Mutational analysis of an antibody Fv against a DUF1492 domain-containing protein

The target was a DUF1492 domain-containing protein from Oscillospiraceae: MTAKDFLNQAYLLDQRIKSKSEQIQSLNELATSCTATMTGMPHNPNRGTSRMADAVCKIIDLQNEIASDMDRLVQIKKDIVDVISKVEDVELRILLEQRYLCGATWEEITMNLYHNRRWIFRLHDKALDAVQQILDGNERSH

The starting Fv, numbered sequentially along its heavy and light chains, was: VH: QVQLQESGPGLVAPSQSLSITCTVSGFSLTSYEDNWVRQPPGKGLEWLGMIFSKGPARYNSALKSRLSISKDNSKSQVFLKMNSLHTDDTARYYCARIDEDDRDYWGQGTTVTVSS VL: DIVLTQSPASLSASVGETVTITCRASGNIEGGLAWYQQKQGKSPQLLVYYADDLADGVPSRFSGSGSGTQYSLKINSLQPDDFGSYYCQHEYNLPLTFGGGTKLEIK

The two are predicted to dock like this:
């Protein structure tokens, strides 16, 4: 796994969780507009609508997937924070934190670190090399 | 493609102020900072300062007391103002932007003559 | 502020010759040096960044080198289009000062 792929993991998983949350919202709206809500349904063992049962099952499946993805996200963020903390150079560590944990733009990082943009890209390359060496060291311990 | 074009007053009297506008056009998918550079006739390049998209500016310390850099994002314009002009301020004035580590963009420059 | 001292100030050479321009920094700039070419009446154009990396579209007869406080630009096999002025600029910290320039003229 490249340093850049490792550092970007949280963003991609965040987007998956957001997509599943939007799907749940859509299914709830559909179920509410077409039939009684699942919470307002009479207690009736002979309900005749498999469409409502299918919607409830899909919502539950998505909720379980979101819970699993959230657990993964917490672990991924912990792993990213841990790797960044092992980067010895303080300026490289601050750059990585701002970019990959705080979501700062390259312009914002340039402003905050008091450089020009080209120097920041040079620092980023050095930071990726440092992270890659840490990741390569972690793989050898397996 | 990003394009920069400077416009300014041409001729200005000493002790007055100059104002130069850099108009930026083309696609911009990310916020960028812009730089000002000048070149007196027959002489070298001098970095004047830079400004970030949200407004903070950084200046060459030798000129800081006379310089002001500002921008209007709604018009895609960057402004350079210099007060208390001397004849030594006669120069071609450029705006410039770094896009990638291997690419930057420069305007054609505008000449300002400070003459008594 | 870091001062860049560029030499020579002017240089005459013939097509096909190899020339070297130097740039000395008043303090360590850690390879944060760019080279620009400026043809008469034109805007500067980036040639080299990070001391030795060629900018997009720059011919391989251009090469940069150096570290610390000492840097150079080498132009192999000069072409007619290579005559003009050359400037170094450091990018290590602010202000982003330029060298005094080198005018390369046809002999």
């Amino acid at each position: 796994m490249t340093a850049k792929d490792f550092l970007n993991q949280a963003y991609l998983l965040d987007q998956r969780i957001k997509s599943k949350s939007e799907q749940i919202q859509s299914l709830n709206e559909l179920a509410t507009s077409c039939t009684a809500t699942m919470t307002g349904m009479p207690h009736n063992p002979n309900r005749g609508t498999s469409r409502m049962a299918d919607a409830v099952c899909k919502i539950i499946d998505l909720q379980n997937e979101i819970a699993s993805d959230m657990d993964r996200l917490v672990q991924i963020k912990k792993d990213i924070v841990d790797v960044i903390s092992k980067v010895e150079d303080v300026e490289l560590r601050i750059l990585l934190e701002q970019r990959y944990l705080c979501g700062a733009t390259w312009e914002e990082i340039t402003m905050n670190l008091y450089h020009n943009r080209r120097w920041i890209f040079r620092l980023h390359d050095k930071a990726l090399d440092a992270v890659q060496q840490i990741l390569d060291g972690n793989e050898r311990s397996h | 493609q990003v394009q920069l074009q400077e416009s300014g007053p041409g001729l200005v009297a000493p002790s007055q102020s100059l104002s130069i506008t850099c108009t930026v056009s083309g696609f911009s998918l990310t916020s960028y900072e812009d730089n000002w550079v000048r070149q007196p006739p027959g002489k070298g390049l001098e970095w004047l300062g830079m400004i970030f998209s949200k407004g903070p500016a950084r200046y060459n310390s030798a000129l800081k007391s006379r310089l002001s850099i500002s921008k209007d994002n709604s018009k895609s314009q960057v402004f350079l103002k210099m007060n208390s002009l001397h004849t030594d301020d006669t120069a071609r004035y450029y705006c410039a932007r770094i896009d990638e580590d291997d690419r930057d963009y420069w305007g054609q420059g505008t000449t300002v003559t400070v003459s008594s | 502020d870091i001062v860049l001292t560029q030499s020579p100030a002017s240089l005459s050479a013939s097509v096909g010759e190899t020339v070297t321009i130097t740039c000395r920094a008043s303090g360590n700039i850690e390879g944060g040096l760019a080279w620009y070419q400026q043809k008469q009446g034109k805007s500067p154009q980036l040639l080299v960044y990070y001391a030795d990396d060629l900018a997009d579209g720059v011919p391989s007869r251009f090469s940069g080198s150096g570290s610390g406080t000492q840097y150079s630009l080498k132009i192999n096999s000069l072409q007619p289009d290579d005559f003009g002025s050359y400037y170094c600029q450091h990018e290590y910290n602010l202000p982003l000062t330029f060298g005094g320039g080198t005018k390369l003229e046809i002999k």

All structures and binding effects described here were predicted by computation rather than measured.

The first trial combined heavy E100L and light G31P. Heavy E100 had grazed target R118 and F121, and light G31 target R122. With these mutations, predicted affinity fell sharply. No reliable pose emerged, so the lost charge and the rigid proline both remained possible causes.

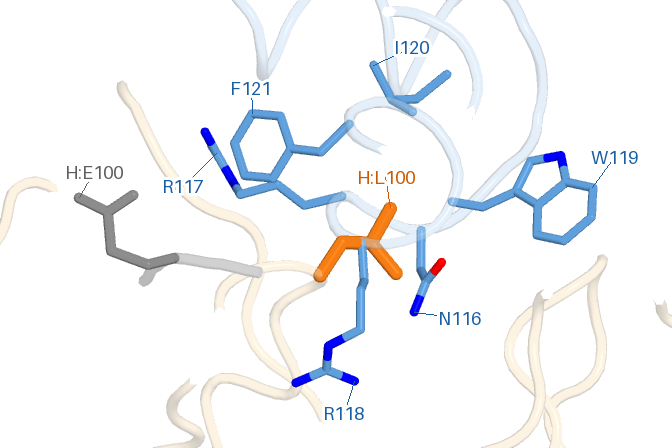
Heavy E100L laid onto the earlier pose near target R118 and F121, with the old side chain gray, the new one orange and target residues blue. These views use one predicted model apiece and draw its polar contacts as dashes; only those that persist from model to model count as bonds in the text.

The second trial made light Y49W, at a framework tyrosine resting against target R118. This sequence was predicted to bind more loosely than the starting design. Tryptophan still lay against R118, so the contacts did not explain the loss.

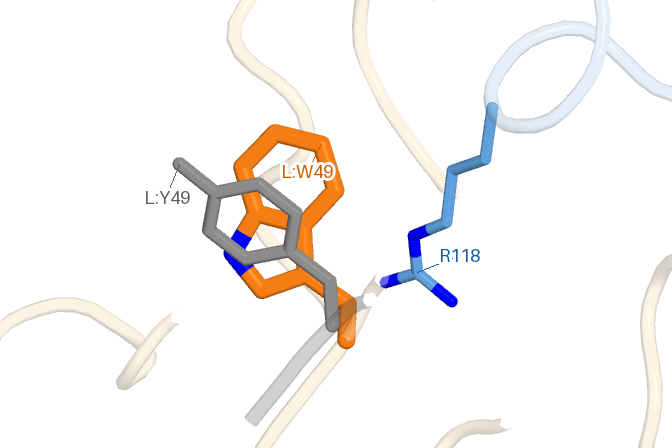
Light Y49W beside target R118.

Heavy Y32F removed the hydroxyl from a CDR-H1 ring that touched target R117. Its computed effect was favorable, and the variant became the current lead. Phenylalanine kept R117 and added target W106, E107 and T110, suggesting that the less polar ring settled more readily against that helix.

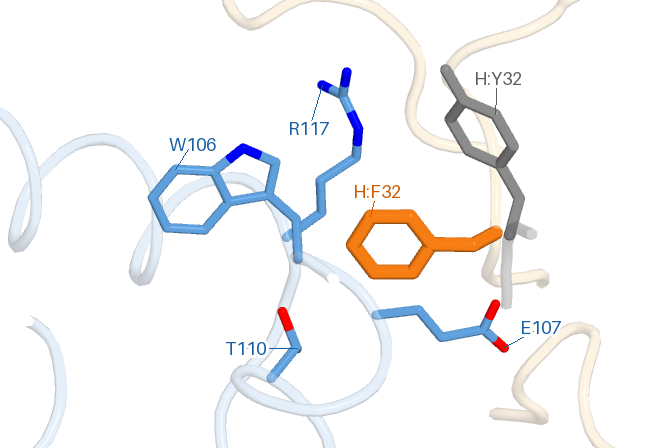
Heavy Y32F with target W106, E107, T110 and R117.

Heavy M50V was paired with light Y50G. The methionine had brushed target H115, while the tyrosine lay against target R118 and R122 and hydrogen-bonded to the R118 backbone. Against the current lead, modelled binding was weaker. Valine made no lasting contact and glycine only grazed R122. Removing the ring probably left the arginines less supported, although neither mutation was tested alone.

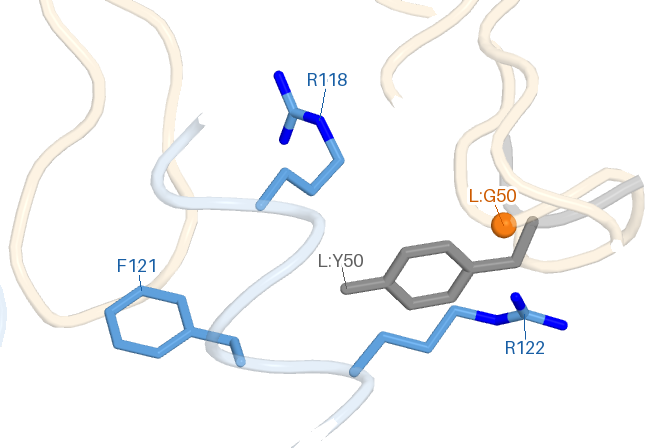
Light Y50G with target R118, F121 and R122.

Heavy P56W and light L94M replaced a proline touching target M111 and a leucine touching target Y114 and H115. The pair was predicted to be a setback. Tryptophan added target E107 and E108, and methionine added N116, but heavy F32 left target R117 and heavy D101 lost its backbone hydrogen bond to target R118. The longer side chains may have shifted the fit elsewhere.

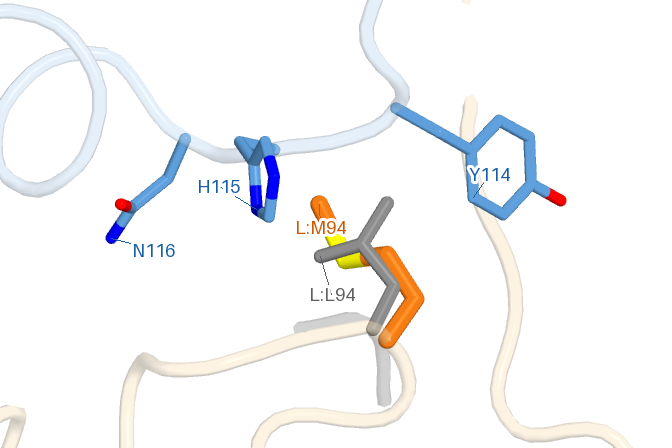
Light L94M with target Y114, H115 and N116.

The sixth trial made heavy F32P and light E91Q. The phenylalanine had covered target W106, E107, T110 and R117, while the glutamate hydrogen-bonded to target N116 and formed a salt bridge with R118. With both changed, computed affinity fell. Proline held no stable contact, and glutamine offered only a hydrogen bond to R118. Lost packing, lost charge or both could have been responsible.

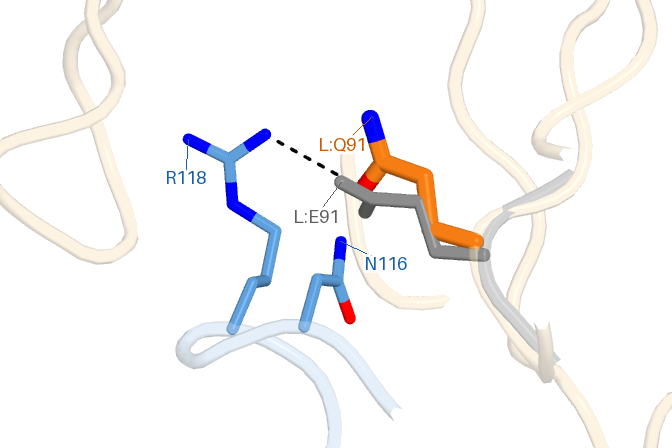
Light E91Q with target N116 and R118.

Heavy E33D and E100D shortened two acidic side chains. E33 had lain against target N116 and R117 and hydrogen-bonded to the R117 backbone, whereas E100 only skimmed R117. The resulting sequence was predicted to bind far more loosely. It could not be placed reliably, but since charge was conserved, side-chain reach or geometry probably mattered at one or both sites.

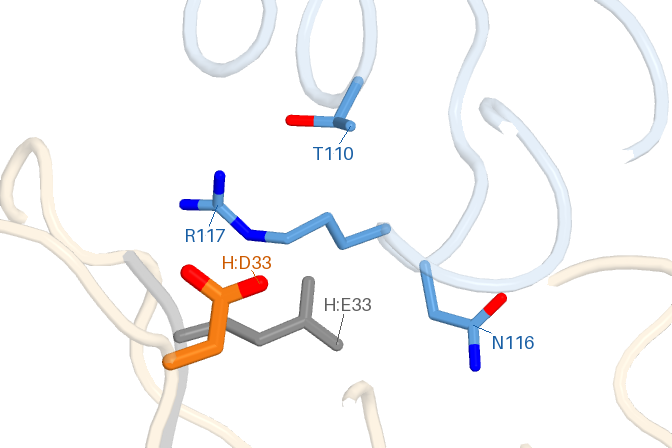
Heavy E33D with target T110, N116 and R117.

Heavy F32S and light E91N revisited the ring beside target W106 and the acid paired with target R118. Their modelled effect was unfavorable. Serine merely brushed target E107. Asparagine hydrogen-bonded to target N116 and touched R118 without a salt bridge, while light Y49 lost its hold on R118. Small polar residues apparently could not replace the ring and the charge together.

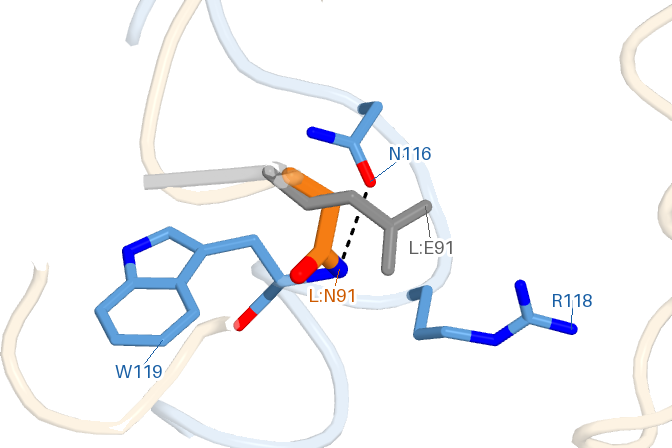
Light E91N with target N116, R118 and W119.

Heavy D104V removed a CDR-H3 aspartate that formed a salt bridge with target R118. Relative to the current lead, predicted binding was weaker. Valine scarcely reached R118, heavy F32 left target R117, and heavy K54 lost its salt bridge to target E108. New hydrogen bonds from heavy S31 and D102 seemingly did not make up for these losses.

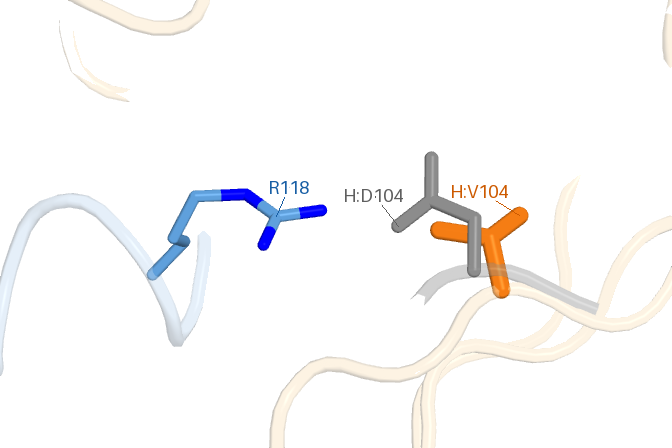
Heavy D104V beside target R118.

The tenth trial joined heavy S53G to light E91N. The serine had made a backbone hydrogen bond with target E107, and the glutamate had engaged target N116 and R118. The combination was predicted to be a major setback, and gave no trustworthy pose. Glycine may have loosened CDR-H2 and compounded the lost charge, though its contribution was not isolated.

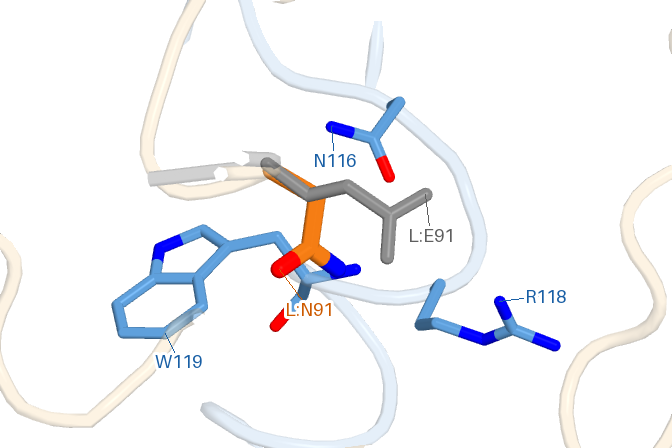
Light E91N near target N116, R118 and W119.

Heavy F52L replaced a CDR-H2 ring lying across target E107, T110 and M111. With this mutation, expected affinity fell. Leucine kept those partners and reached target R117, but heavy F32, K54 and D101 lost interactions with target R117, E108 and R118, respectively. The flat ring may therefore have helped to position the surrounding loops.

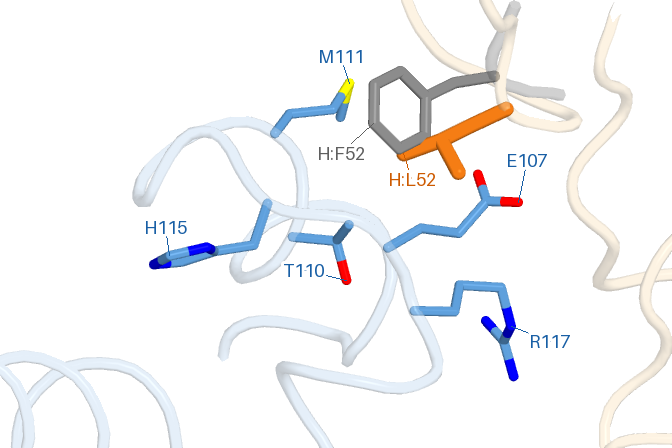
Heavy F52L with target E107, T110, M111 and R117.

Heavy E33K reversed the charge of the residue lying against target N116 and bonded to the R117 backbone. The lysine-containing sequence was predicted to bind much more loosely. No dependable pose was obtained, but lysine cannot accept a hydrogen bond as glutamate does, and R117 would probably repel it.

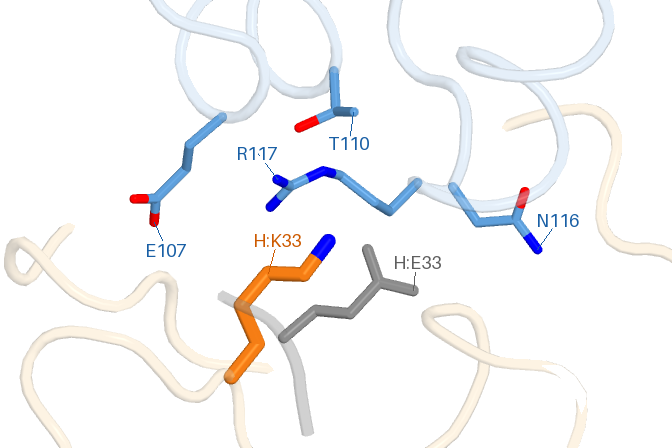
Heavy E33K with target E107, T110, N116 and R117.

Heavy F32Y and E33S restored the original tyrosine where phenylalanine had met target W106, E107, T110 and R117, and removed the acid bonded to the R117 backbone. The computed effect was strongly unfavorable, leaving the pose uncertain. This variant differed from the starting design only by heavy E33S, which pointed to a need for the glutamate.

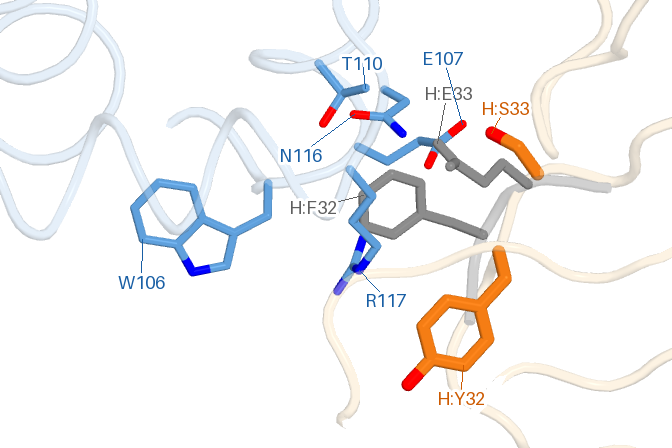
Heavy F32Y and E33S with target W106, E107, T110, N116 and R117.

Light Y50M replaced the CDR-L2 tyrosine that lay against target R118 and R122 and bonded to the R118 backbone. Compared with the current lead, modelled binding was far weaker. Methionine touched both arginines and target W119, but the hydrogen bond disappeared, as did the heavy K54 salt bridge. As with glycine, the result suggested a need for the ring or its hydroxyl, although the contacts did not clearly explain the larger loss here.

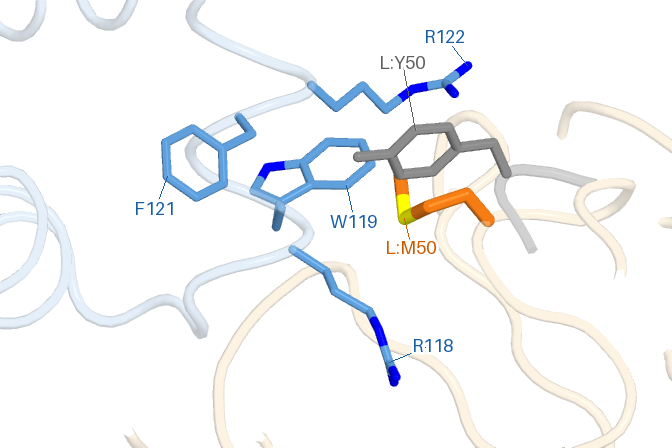
Light Y50M with target R118, W119, F121 and R122.

Heavy K54H was combined with heavy D104Q. The lysine had touched target E107 and M111, with a backbone hydrogen bond to E107 and a salt bridge to E108, while the aspartate paired with target R118. The pair was predicted to be an improvement and joined heavy Y32F in the current lead. Histidine only grazed E107, and glutamine R118. However, heavy D102 gained packing and a salt bridge with target R117, and heavy E100 a backbone hydrogen bond to it, while heavy D101 lost its bond to R118. The benefit may have come indirectly from a rearranged CDR-H3, and neither mutation could be credited alone.

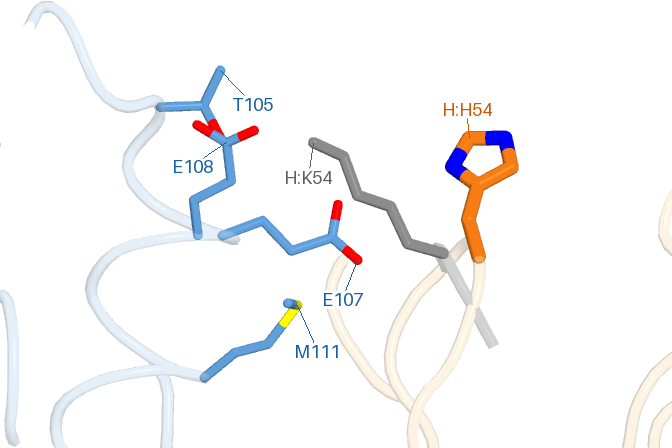
Heavy K54H with target T105, E107, E108 and M111.

Heavy F32Y and E100D altered the ring spanning target W106, E107, T110 and R117 and the glutamate now making a backbone hydrogen bond with R117. With these mutations, predicted affinity fell steeply, and no credible pose remained. The result agreed with the earlier preference for phenylalanine, and the shorter acid may have added to the cost.

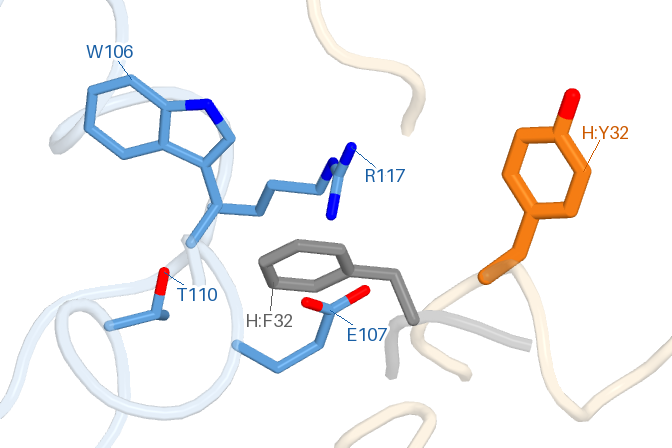
Heavy F32Y with target W106, E107, T110 and R117.

Heavy D101N neutralized an aspartate that only brushed target R117 in the current lead. This sequence was predicted to bind about as tightly, and the mutation was not carried forward. Asparagine was equally peripheral, suggesting that the charge contributed little.

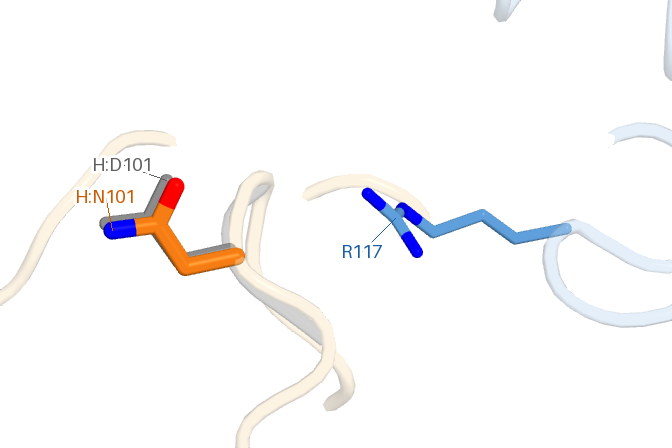
Heavy D101N beside target R117.

The best design overall carried heavy Y32F, K54H and D104Q: VH: QVQLQESGPGLVAPSQSLSITCTVSGFSLTSFEDNWVRQPPGKGLEWLGMIFSHGPARYNSALKSRLSISKDNSKSQVFLKMNSLHTDDTARYYCARIDEDDRQYWGQGTTVTVSS VL: DIVLTQSPASLSASVGETVTITCRASGNIEGGLAWYQQKQGKSPQLLVYYADDLADGVPSRFSGSGSGTQYSLKINSLQPDDFGSYYCQHEYNLPLTFGGGTKLEIK

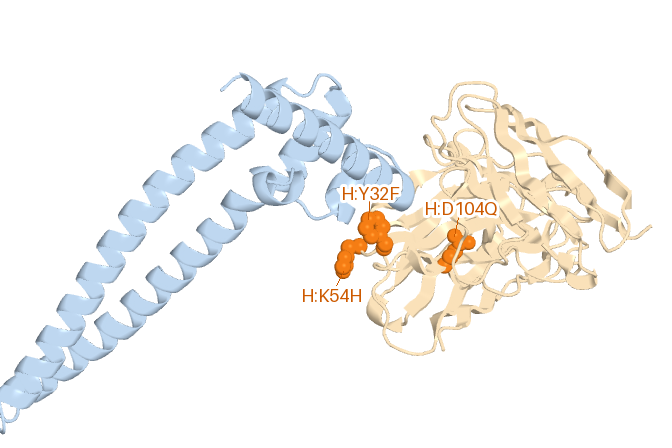
The final complex, with the target pale blue, the binder pale orange and the side chains of heavy Y32F, K54H and D104Q as orange spheres.

This design was predicted to bind better than the starting Fv, with moderate confidence in its interface. Against the target helix bearing W106, E107, T110 and M111, the predictions favored phenylalanine at heavy positions 32 and 52. Around target N116, R117 and R118, they favored designs with acids at heavy E33, heavy D102 and light E91, together with tyrosines at light 49 and 50 against R118. Heavy H54 and Q104 were favored as a pair, and heavy 101 tolerated an acid or an amide.

The predictions argued against replacing heavy E33 or light Y50, enlarging light Y49, removing either heavy-chain ring, or placing valine at heavy 104. Changes to light E91 and heavy E100 also fared poorly, although only combinations were tested. Overall, they favored well-placed rings and acids able to reach the target's arginines over side chains that gained local contacts at the expense of others.